The target is a cassava (Manihot esculenta) protein with a bifunctional inhibitor/plant lipid transfer protein/seed storage helical domain. The site spans helices and their adjoining loops, with nonpolar side chains alongside arginines and lysines.

Target sequence: MTGKKNSLWGFGLVVFIVMMSSASKTVHGFSCGEAVAALQPCLPFLKGNSRYLNVLCCVDIRAVSDKAATTEDRRNLCQCFKKAGTAAGVKPEKARQIPKKCLMKVPVPLDPTVDCTK

Starting nanobody (VHH): QVQLVESGGGSVQAGGSLRLSCAASGQTFSIKSLGWFRQAPGKEREGVAALYPRLGITYYADSVKGRFTVSLDNAKNTVYLQMNSLKPEDTALYYCAATDYFSVVDSDDDEDAYWGQGTQVTVSA

Predicted starting complex, target first:
């Protein structure tokens, strides 16, 4: 029972609750907190703690990307990922590998150094 | 040690179908992912599709999603790639790969993966 995903209350759930201002602040049912928590499987690779990228990372990126349909949605998520990625220690060079490793176009980059006005 | 042998390649006209097979033998107990890669002349090897049996997940490159289906026959230790609606850009040497971890396999991880010798697929216009 130790090590269950549900024991991630400290960061996953807290980030969801605190970062989600509420469903009324989400454009398409996806708040910043929900998006960041969904990408948790990506963190070991993005922080440089694992050379292997978990496939659940790629699955979750597709789900989040599919919900970012408008330019405004993508800009909002970009700012969200930039702030969260900087705080979590995401390495830009690892983030830039994600599109190739996940075999997909990634319309909202995970690289915390990008210019989100695009 | 794991050995992978691909078969089922061939020539087909655009719009056609092929089914590739990858038979695994040896110490297959530790395999956690089974996937397909392809390499066209002059291009880098790229991932096509993968299957993660213990996770119940299949994963596809955007370029083949909806056209290709990966599946596994556990009794035969054989993974299949059903390729429908083939296009000339699908022309490549197709490789099977297997790993003992849950990552997406890419060409930079070949020391950590078992690879087959490849089977040629050619799609004419």
């Amino acid at each position: 029972m130790t090590g269950k995903k549900n024991s991630l209350w400290g960061f996953g759930l807290v980030v969801f609750i605190v970062m989600m201002s509420s469903a009324s602040k989400t454009v398409h049912g996806f708040s910043c907190g929900e998006a960041v928590a969904a990408l948790q499987p990506c963190l070991p690779f993005l922080k440089g703690n694992s050379r292997y990228l978990n496939v659940l990372c790629c699955v979750d990126i597709r789900a989040v990307s599919d919900k970012a349909a408008t330019t405004e949605d993508r800009r909002n998520l970009c700012q969200c990922f930039k702030k969260a990625g900087t705080a979590a220690g995401v390495k830009p060079e690892k983030a830039r590998q994600i599109p190739k490793k996940c075999l997909m176009k990634v319309p909202v980059p995970l690289d915390p150094t990008v210019d989100c006005t695009k | 040690q794991v050995q992978l042998v691909e078969s089922g390649g061939g020539s087909v006209q655009a719009g056609g179908s092929l089914r590739l097979s990858c038979a695994a033998s040896g110490q297959t107990f530790s395999i956690k992912s089974l996937g397909w890669f392809r390499q066209a002349p002059g291009k880098e090897r790229e991932g096509v599709a993968a299957l993660y049996p213990r996770l119940g997940i299949t994963y596809y490159a955007d370029s083949v999603k909806g056209r290709f289906t990966v599946s596994l026959d556990n009794a035969k230790n054989t993974v299949y790639l059903q390729m429908n609606s083939l296009k000339p850009e699908d022309t490549a040497l197709y490789y099977c790969a297997a790993t003992d971890y849950f990552s997406v396999v890419d060409s930079d991880d070949d020391e950590d993966a078992y690879w087959g010798q490849g089977t040629q697929v050619t799609v004419s216009a």

All structures and outcomes here are computed predictions, with no binding measurements behind them. Numbering is sequential along each chain, not by an antibody scheme, and residues are the binder's unless marked as the target's.

At the start, Tyr59 in CDR2 lies against target Val55, Cys58, Val59, Arg62 and Cys102. CDR3 covers target Tyr52, Leu53 and Val55 and forms salt bridges to target Arg51 and Lys101. Each trial is built on and compared with the reference, meaning the best design so far.

## Trial 1: positions 52, 57 and 106

Tyr52Ala/Ile57Arg/Asp106Glu ranks far worse than the start. In the reference's CDR2, Tyr52 rests on target Val55 and Ile57 grazes target Leu56 and Val59, while Asp106 in CDR3 pairs with target Lys101. The variant cannot be placed reliably, so its contacts cannot identify the costly swap.

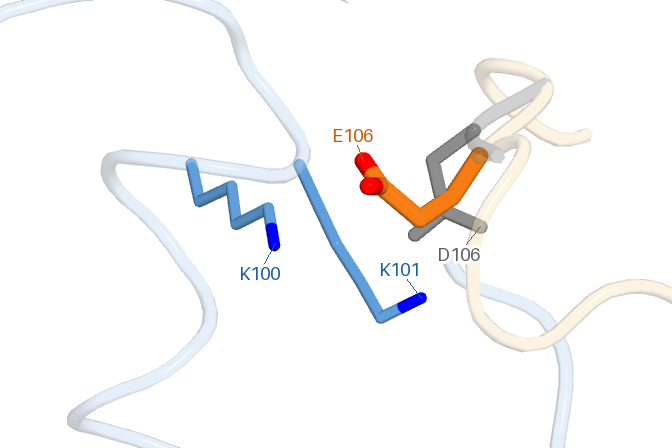
Asp106Glu near target Lys100 and Lys101, with the old side chain gray, the new one orange and target residues blue. These views use one predicted model apiece and draw its polar contacts as dashes; the text goes by what most predictions agree on, which may be fewer bonds.

## Trial 2: position 104

Val104Ile is expected to be a stronger binder. Valine at this CDR3 position touches target Val55, and isoleucine also reaches target Cys58. The extra carbon probably fills more of the nonpolar patch while preserving valine's branched shape. This becomes the reference.

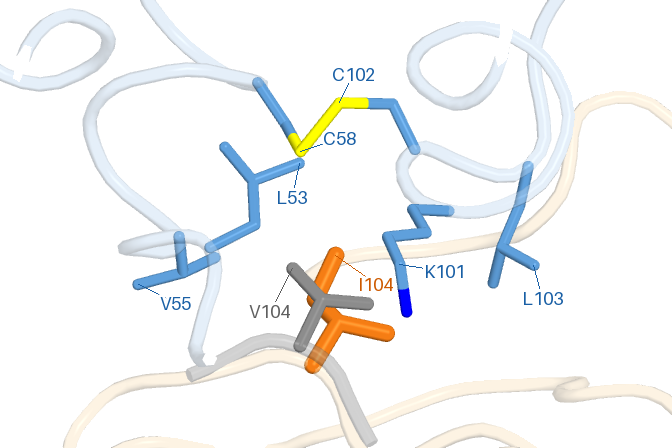
Val104Ile among target Leu53, Val55, Cys58 and Lys101.

## Trial 3: position 59

Tyr59Phe gives a large predicted loss. Besides packing, the reference tyrosine hydrogen-bonds to target Arg62 and the backbone of target Cys102. Phenylalanine lacks only the hydroxyl, which suggests a role for those bonds, but there is no dependable model of the new complex to check this against.

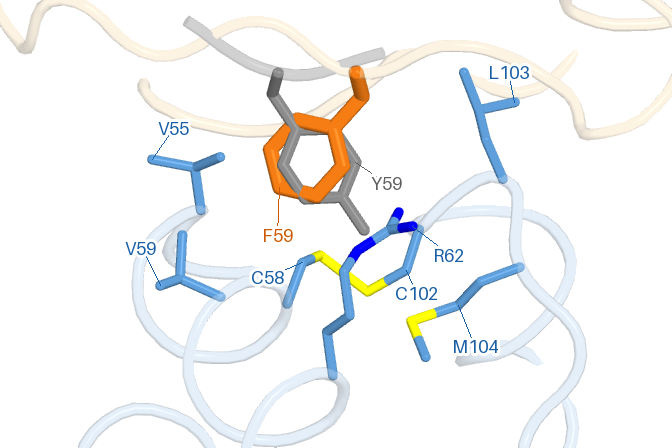
Tyr59Phe beside target Cys58, Arg62 and Cys102.

## Trial 4: position 101

With Tyr101Arg, predicted binding is stronger. Both side chains at this CDR3 position lie against target Tyr52. Nearby, Ile104 gains a backbone-to-backbone hydrogen bond with target Leu53, while Ser103 loses its bond to that backbone. The benefit may therefore come from the loop settling differently, since arginine adds no salt bridge. Arg101 joins Ile104 in the reference.

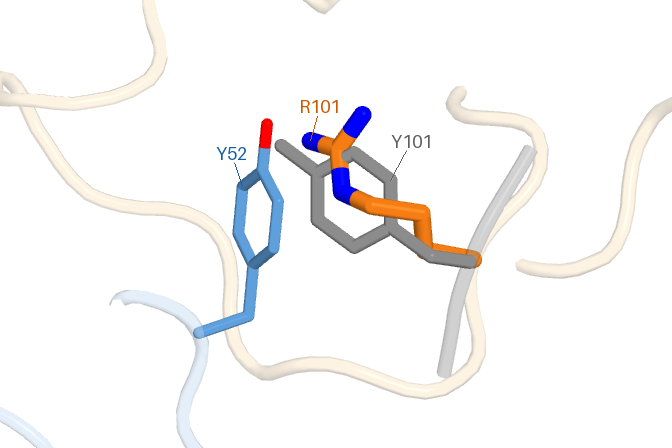
Tyr101Arg next to target Tyr52.

## Trial 5: position 59

Tyr59Leu ranks about the same as the reference and is not kept. Leucine only brushes target Val55, Cys102 and Leu103. In the framework, Tyr60 and Asp62 lose their bonds to target Arg62, and Ala61 leaves target Leu103. New packing may compensate, with Ile57 meeting target Val55 and Val59 and Ile104 meeting target Leu53.

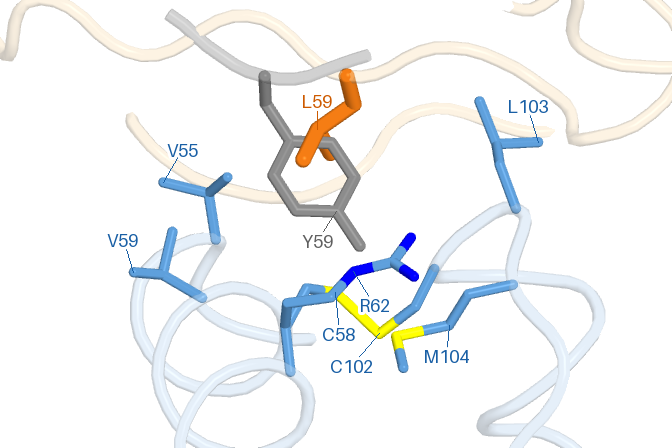
Tyr59Leu near target Val55, Cys102 and Leu103.

## Trial 6: positions 55, 104 and 112

Leu55Phe/Ile104Phe/Asp112Asn is expected to be a much weaker binder. Beforehand, Leu55 in CDR2 skims target Val55, Ile104 fits against target Val55 and Cys58, and Asp112 in CDR3 bonds to target Arg51 and Tyr52. Crowding by the new rings is plausible, but no reliable complex emerges to show it.

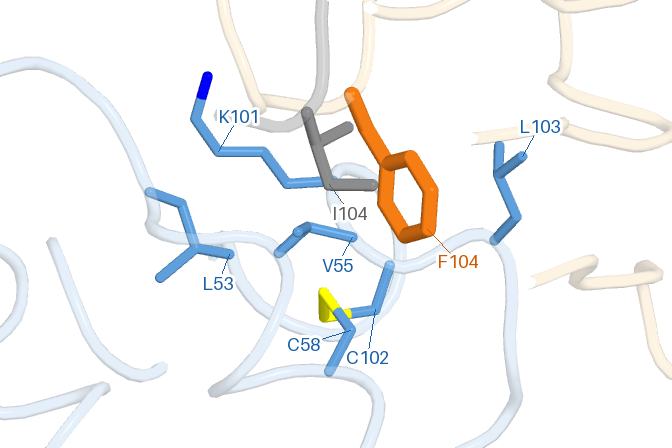
Ile104Phe with target Leu53, Val55 and Cys58.

## Trial 7: positions 57, 103 and 104

Ile57Tyr/Ser103Ile/Ile104Ala ranks far worse. Tyr57 gains packing against target Val55 and Val59, and Ile103 stays on target Tyr52 as serine does. Ala104 keeps the backbone bond but trades target Val55 and Cys58 for target Leu53 and Lys101. Tyr59 also comes off target Val55, Cys58 and Val59. Poorer coverage of that helix could explain the result, though the swaps are not separated.

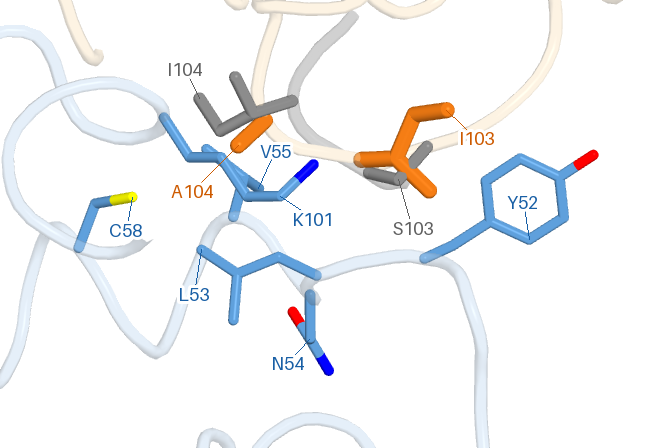
Ile104Ala and Ser103Ile near target Tyr52, Leu53, Val55 and Lys101.

## Trial 8: positions 52, 57 and 103

Tyr52Asn/Ile57Arg/Ser103Asn brings a large predicted loss. The reference has Tyr52 on target Val55, Ile57 near target Leu56 and Val59, and Ser103 on target Tyr52, but the variant's placement is uncertain. As in trial 1, an aromatic ring goes and a charge arrives beside nonpolar target residues, and either could hurt.

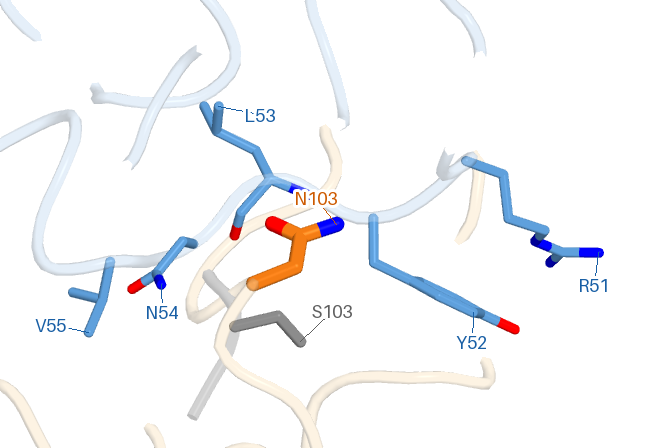
Ser103Asn beside target Tyr52, Leu53 and Asn54.

## Trial 9: position 112

Asp112Tyr leaves predicted binding essentially unchanged. Aspartate's salt bridge to target Arg51 and hydrogen bond to target Tyr52 disappear, and tyrosine finds no lasting partner. Ser103 also leaves target Tyr52, while Leu55, Ile57 and Ile104 gain nonpolar contacts. The polar bonds thus seem replaceable, although Asp112 stays in the reference.

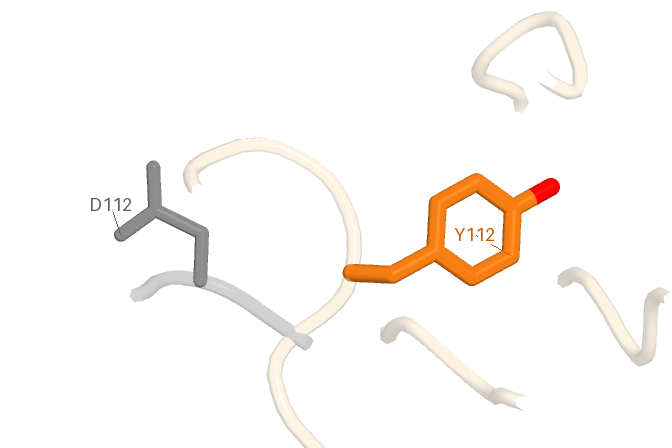
Asp112Tyr, with the old binder overlaid on the new pose and no target residue near enough to draw.

## Trial 10: positions 52, 106 and 108

With Tyr52Trp/Asp106Tyr/Asp108Asn, predicted binding is much weaker. Trp52 still touches target Val55, and position 108 in CDR3 has no stable contact before or after. Tyr106 gives up the salt bridge to target Lys101 and merely grazes target Lys100. Removing acids near these lysines is a plausible cost, but tryptophan may contribute too.

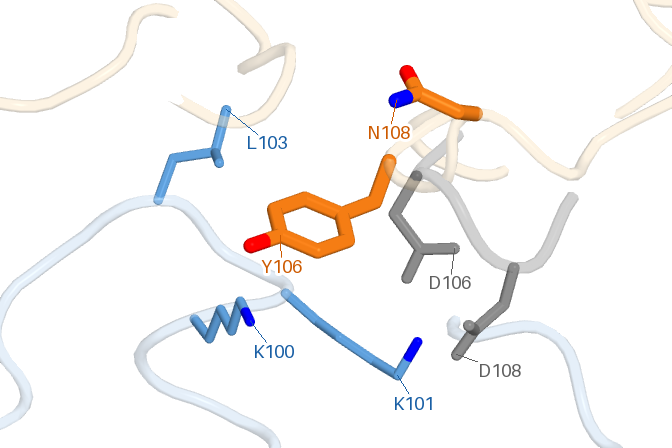
Asp106Tyr and Asp108Asn with target Lys100, Lys101 and Leu103.

## Trial 11: position 52

Tyr52Trp alone ranks worse. Either ring contacts target Val55, but with tryptophan present, Tyr59 loses that residue and Ile57 picks it up. The larger ring may disturb its neighbours' packing. The loss is smaller than in trial 10, suggesting that one or both aspartate swaps add harm there.

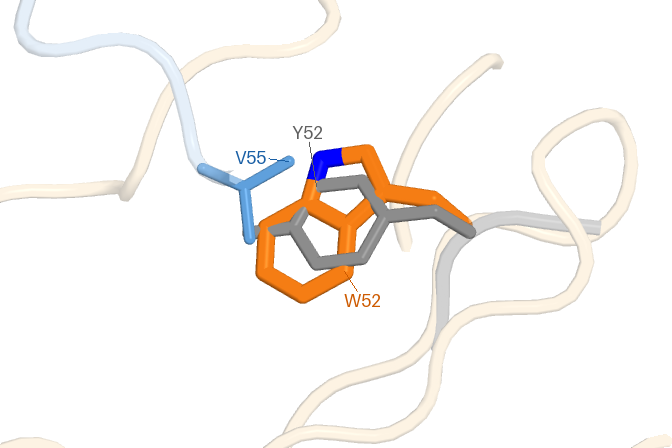
Tyr52Trp beside target Val55.

## Trial 12: position 59

Tyr59Asn is expected to be a far weaker binder. Asparagine hydrogen-bonds to target Arg62 and the backbone of target Cys102, but supplies none of the ring's packing. The framework contacts lost in trial 5 go too, while Ile57 and Ile104 gain some packing. Hydrogen bonding alone appears insufficient at this position.

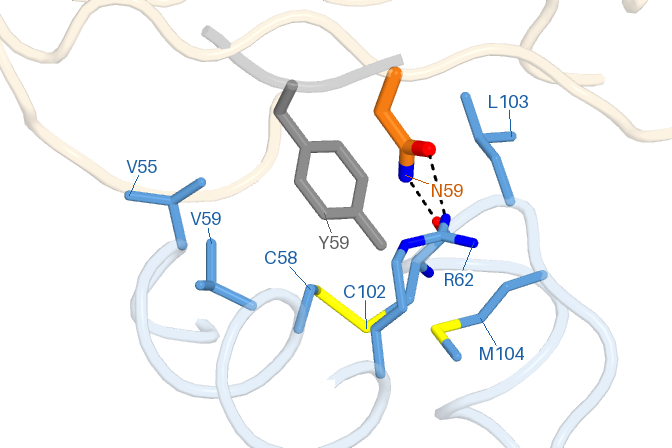
Tyr59Asn among target Val59, Arg62 and Cys102.

## Trial 13: position 59

Tyr59Phe, now with Arg101 present, again ranks far worse. This time the ring is placed on target Val55, Cys58 and Val59, without tyrosine's contacts to target Arg62 and Cys102, and the same framework contacts vanish. It is tempting to call the hydroxyl essential, yet leucine lacks it too and ranks level. The contacts do not explain that difference.

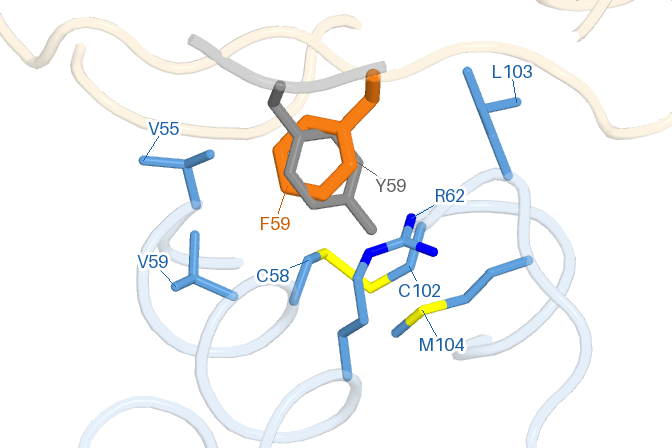
Tyr59Phe with target Val55, Cys58, Val59 and Cys102.

## Trial 14: position 102

Phe102Ile gives no clear predicted gain or loss and is not carried forward. This CDR3 residue keeps its backbone hydrogen bond with target Val55, and isoleucine adds contact with target Asn54. A bond between backbones needs no particular side chain, which may explain the tolerance.

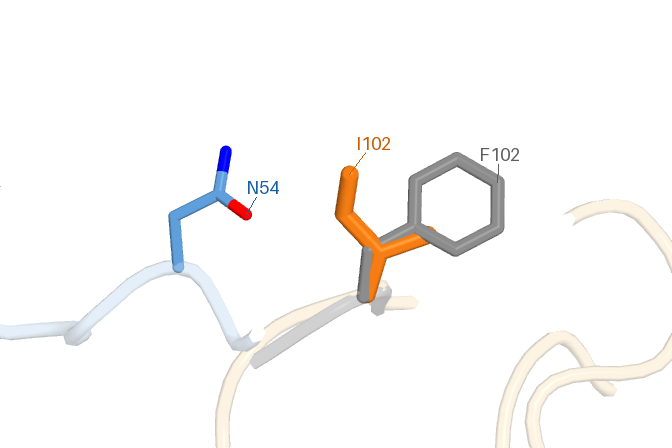
Phe102Ile next to target Asn54.

## Trial 15: positions 59, 101 and 109

Tyr59Met/Arg101Tyr/Asp109Val produces a large predicted loss. Methionine retains packing only with target Cys58 and Cys102, and the neighbouring framework contacts go again. Tyr101 stays on target Tyr52 but undoes the favorable swap from trial 4. In CDR3, Val109 replaces a salt bridge to target Arg51 with packing against target Arg51 and Tyr52. Any of these could contribute.

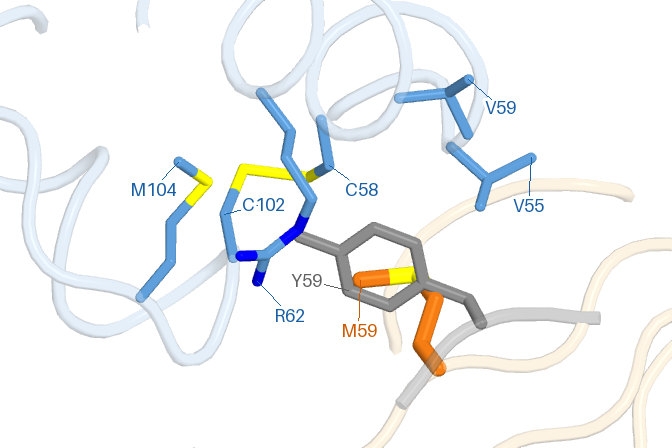
Tyr59Met near target Cys58, Arg62 and Cys102.

## Trial 16: positions 59, 101 and 102

For Tyr59Leu/Arg101Ser/Phe102Met, predicted binding is far weaker. Leu59 holds only target Cys58, the same framework contacts drop away, and Ser101 loses target Tyr52. Met102 preserves the backbone bond. Since Leu59 alone is neutral, the shortened side chain at 101 is a reasonable suspect, though methionine or the combination could be responsible.

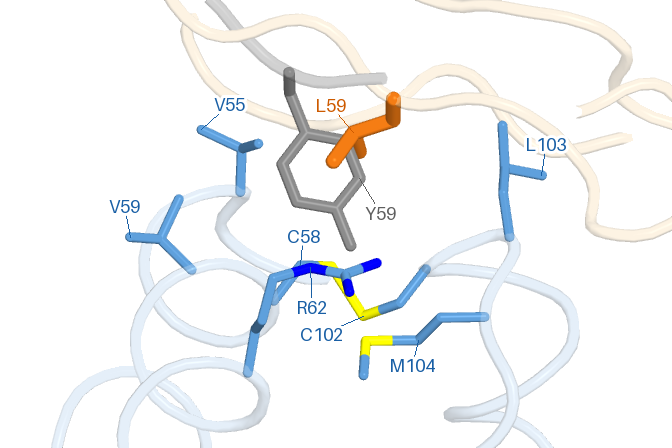
Tyr59Leu beside target Val55, Cys58 and Arg62.

## Trial 17: positions 57, 102 and 109

Ile57Val/Phe102Asn/Asp109Asn is expected to be a much stronger binder. Val57 lightly touches target Val59 and no longer target Leu56, and Asn102 keeps the backbone bond to target Val55. Asn109 exchanges the salt bridge with target Arg51 for a hydrogen bond from its own backbone.

Elsewhere, Leu55 settles onto target Val55 and Leu56, and the Thr58 backbone bonds to target Arg62. Tyr59 leaves target Val55 and Val59, and framework Glu44 loses its salt bridge to target Lys100. A better seating of CDR2 may underlie the gain, but no single swap can be credited. All three enter the reference.

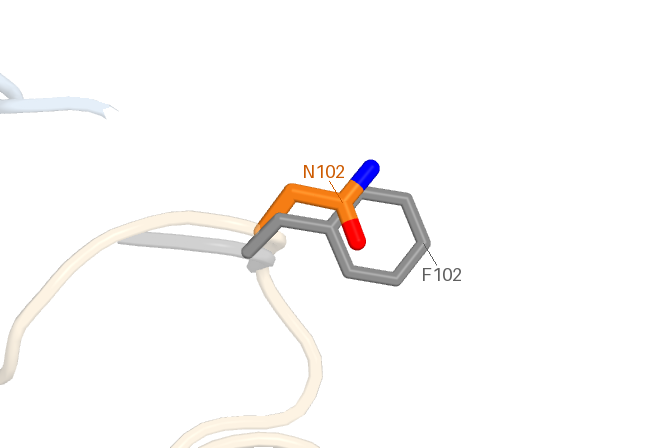
Phe102Asn, with no target residue close enough to show.

## Trial 18: positions 104, 106 and 109

Ile104Val/Asp106Glu/Asn109Gly ranks far worse. Val104 loses target Val55, Glu106 keeps the salt bridge to target Lys101 but not the packing, and Gly109 lets go of target Arg51. CDR2 also loses contacts through Leu55, Thr58 and Tyr59. Trial 2 makes valine a likely contributor, although its share is unknown. The reference stands.

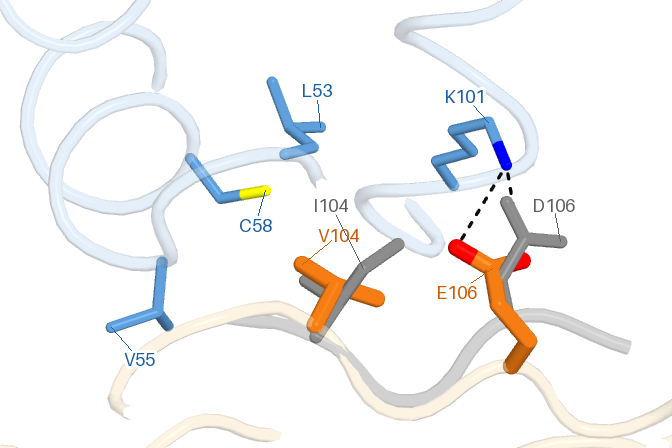
Ile104Val and Asp106Glu with target Leu53, Val55, Cys58 and Lys101.

## What the predictions favor

The best design comes from trial 17. It carries Ile57Val/Tyr101Arg/Phe102Asn/Val104Ile/Asp109Asn and ranks far better than the start, with a confidently modelled interface.

Final sequence: QVQLVESGGGSVQAGGSLRLSCAASGQTFSIKSLGWFRQAPGKEREGVAALYPRLGVTYYADSVKGRFTVSLDNAKNTVYLQMNSLKPEDTALYYCAATDRNSIVDSDNDEDAYWGQGTQVTVSA

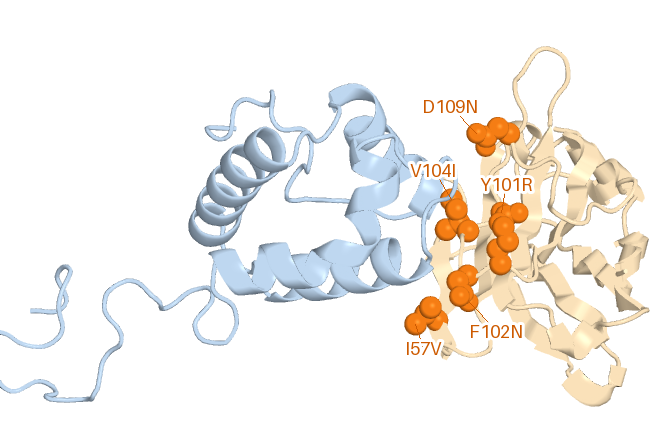
The whole final complex, with the target pale blue, the binder pale orange and side chains that differ from the start as orange spheres.

The predictions favor well-fitted hydrophobic packing around target Val55 and Cys58, supplied by Tyr52, Leu55, Tyr59 and Ile104. Isoleucine at 104 and arginine at 101, against target Tyr52, are each supported by a single swap. Position 102 bonds through its backbone and appears to accept varied side chains, while Val57, Asn102 and Asn109 are supported as a set.

Around this patch, the model pairs Asp106 and Asp108 with target Lys101, and Glu111 and Asp112 with target Arg51. Not every acid seems necessary, since those at 109 and 112 can go without a net predicted loss. Every design that changes Asp106 ranks far worse, though always with other swaps present.

The predictions argue against phenylalanine or asparagine at 59, where only leucine matches tyrosine, and against tryptophan at 52. With less certainty, because the swaps come in groups, they also disfavor small residues at 52, arginine at 57, and alanine or phenylalanine at 104.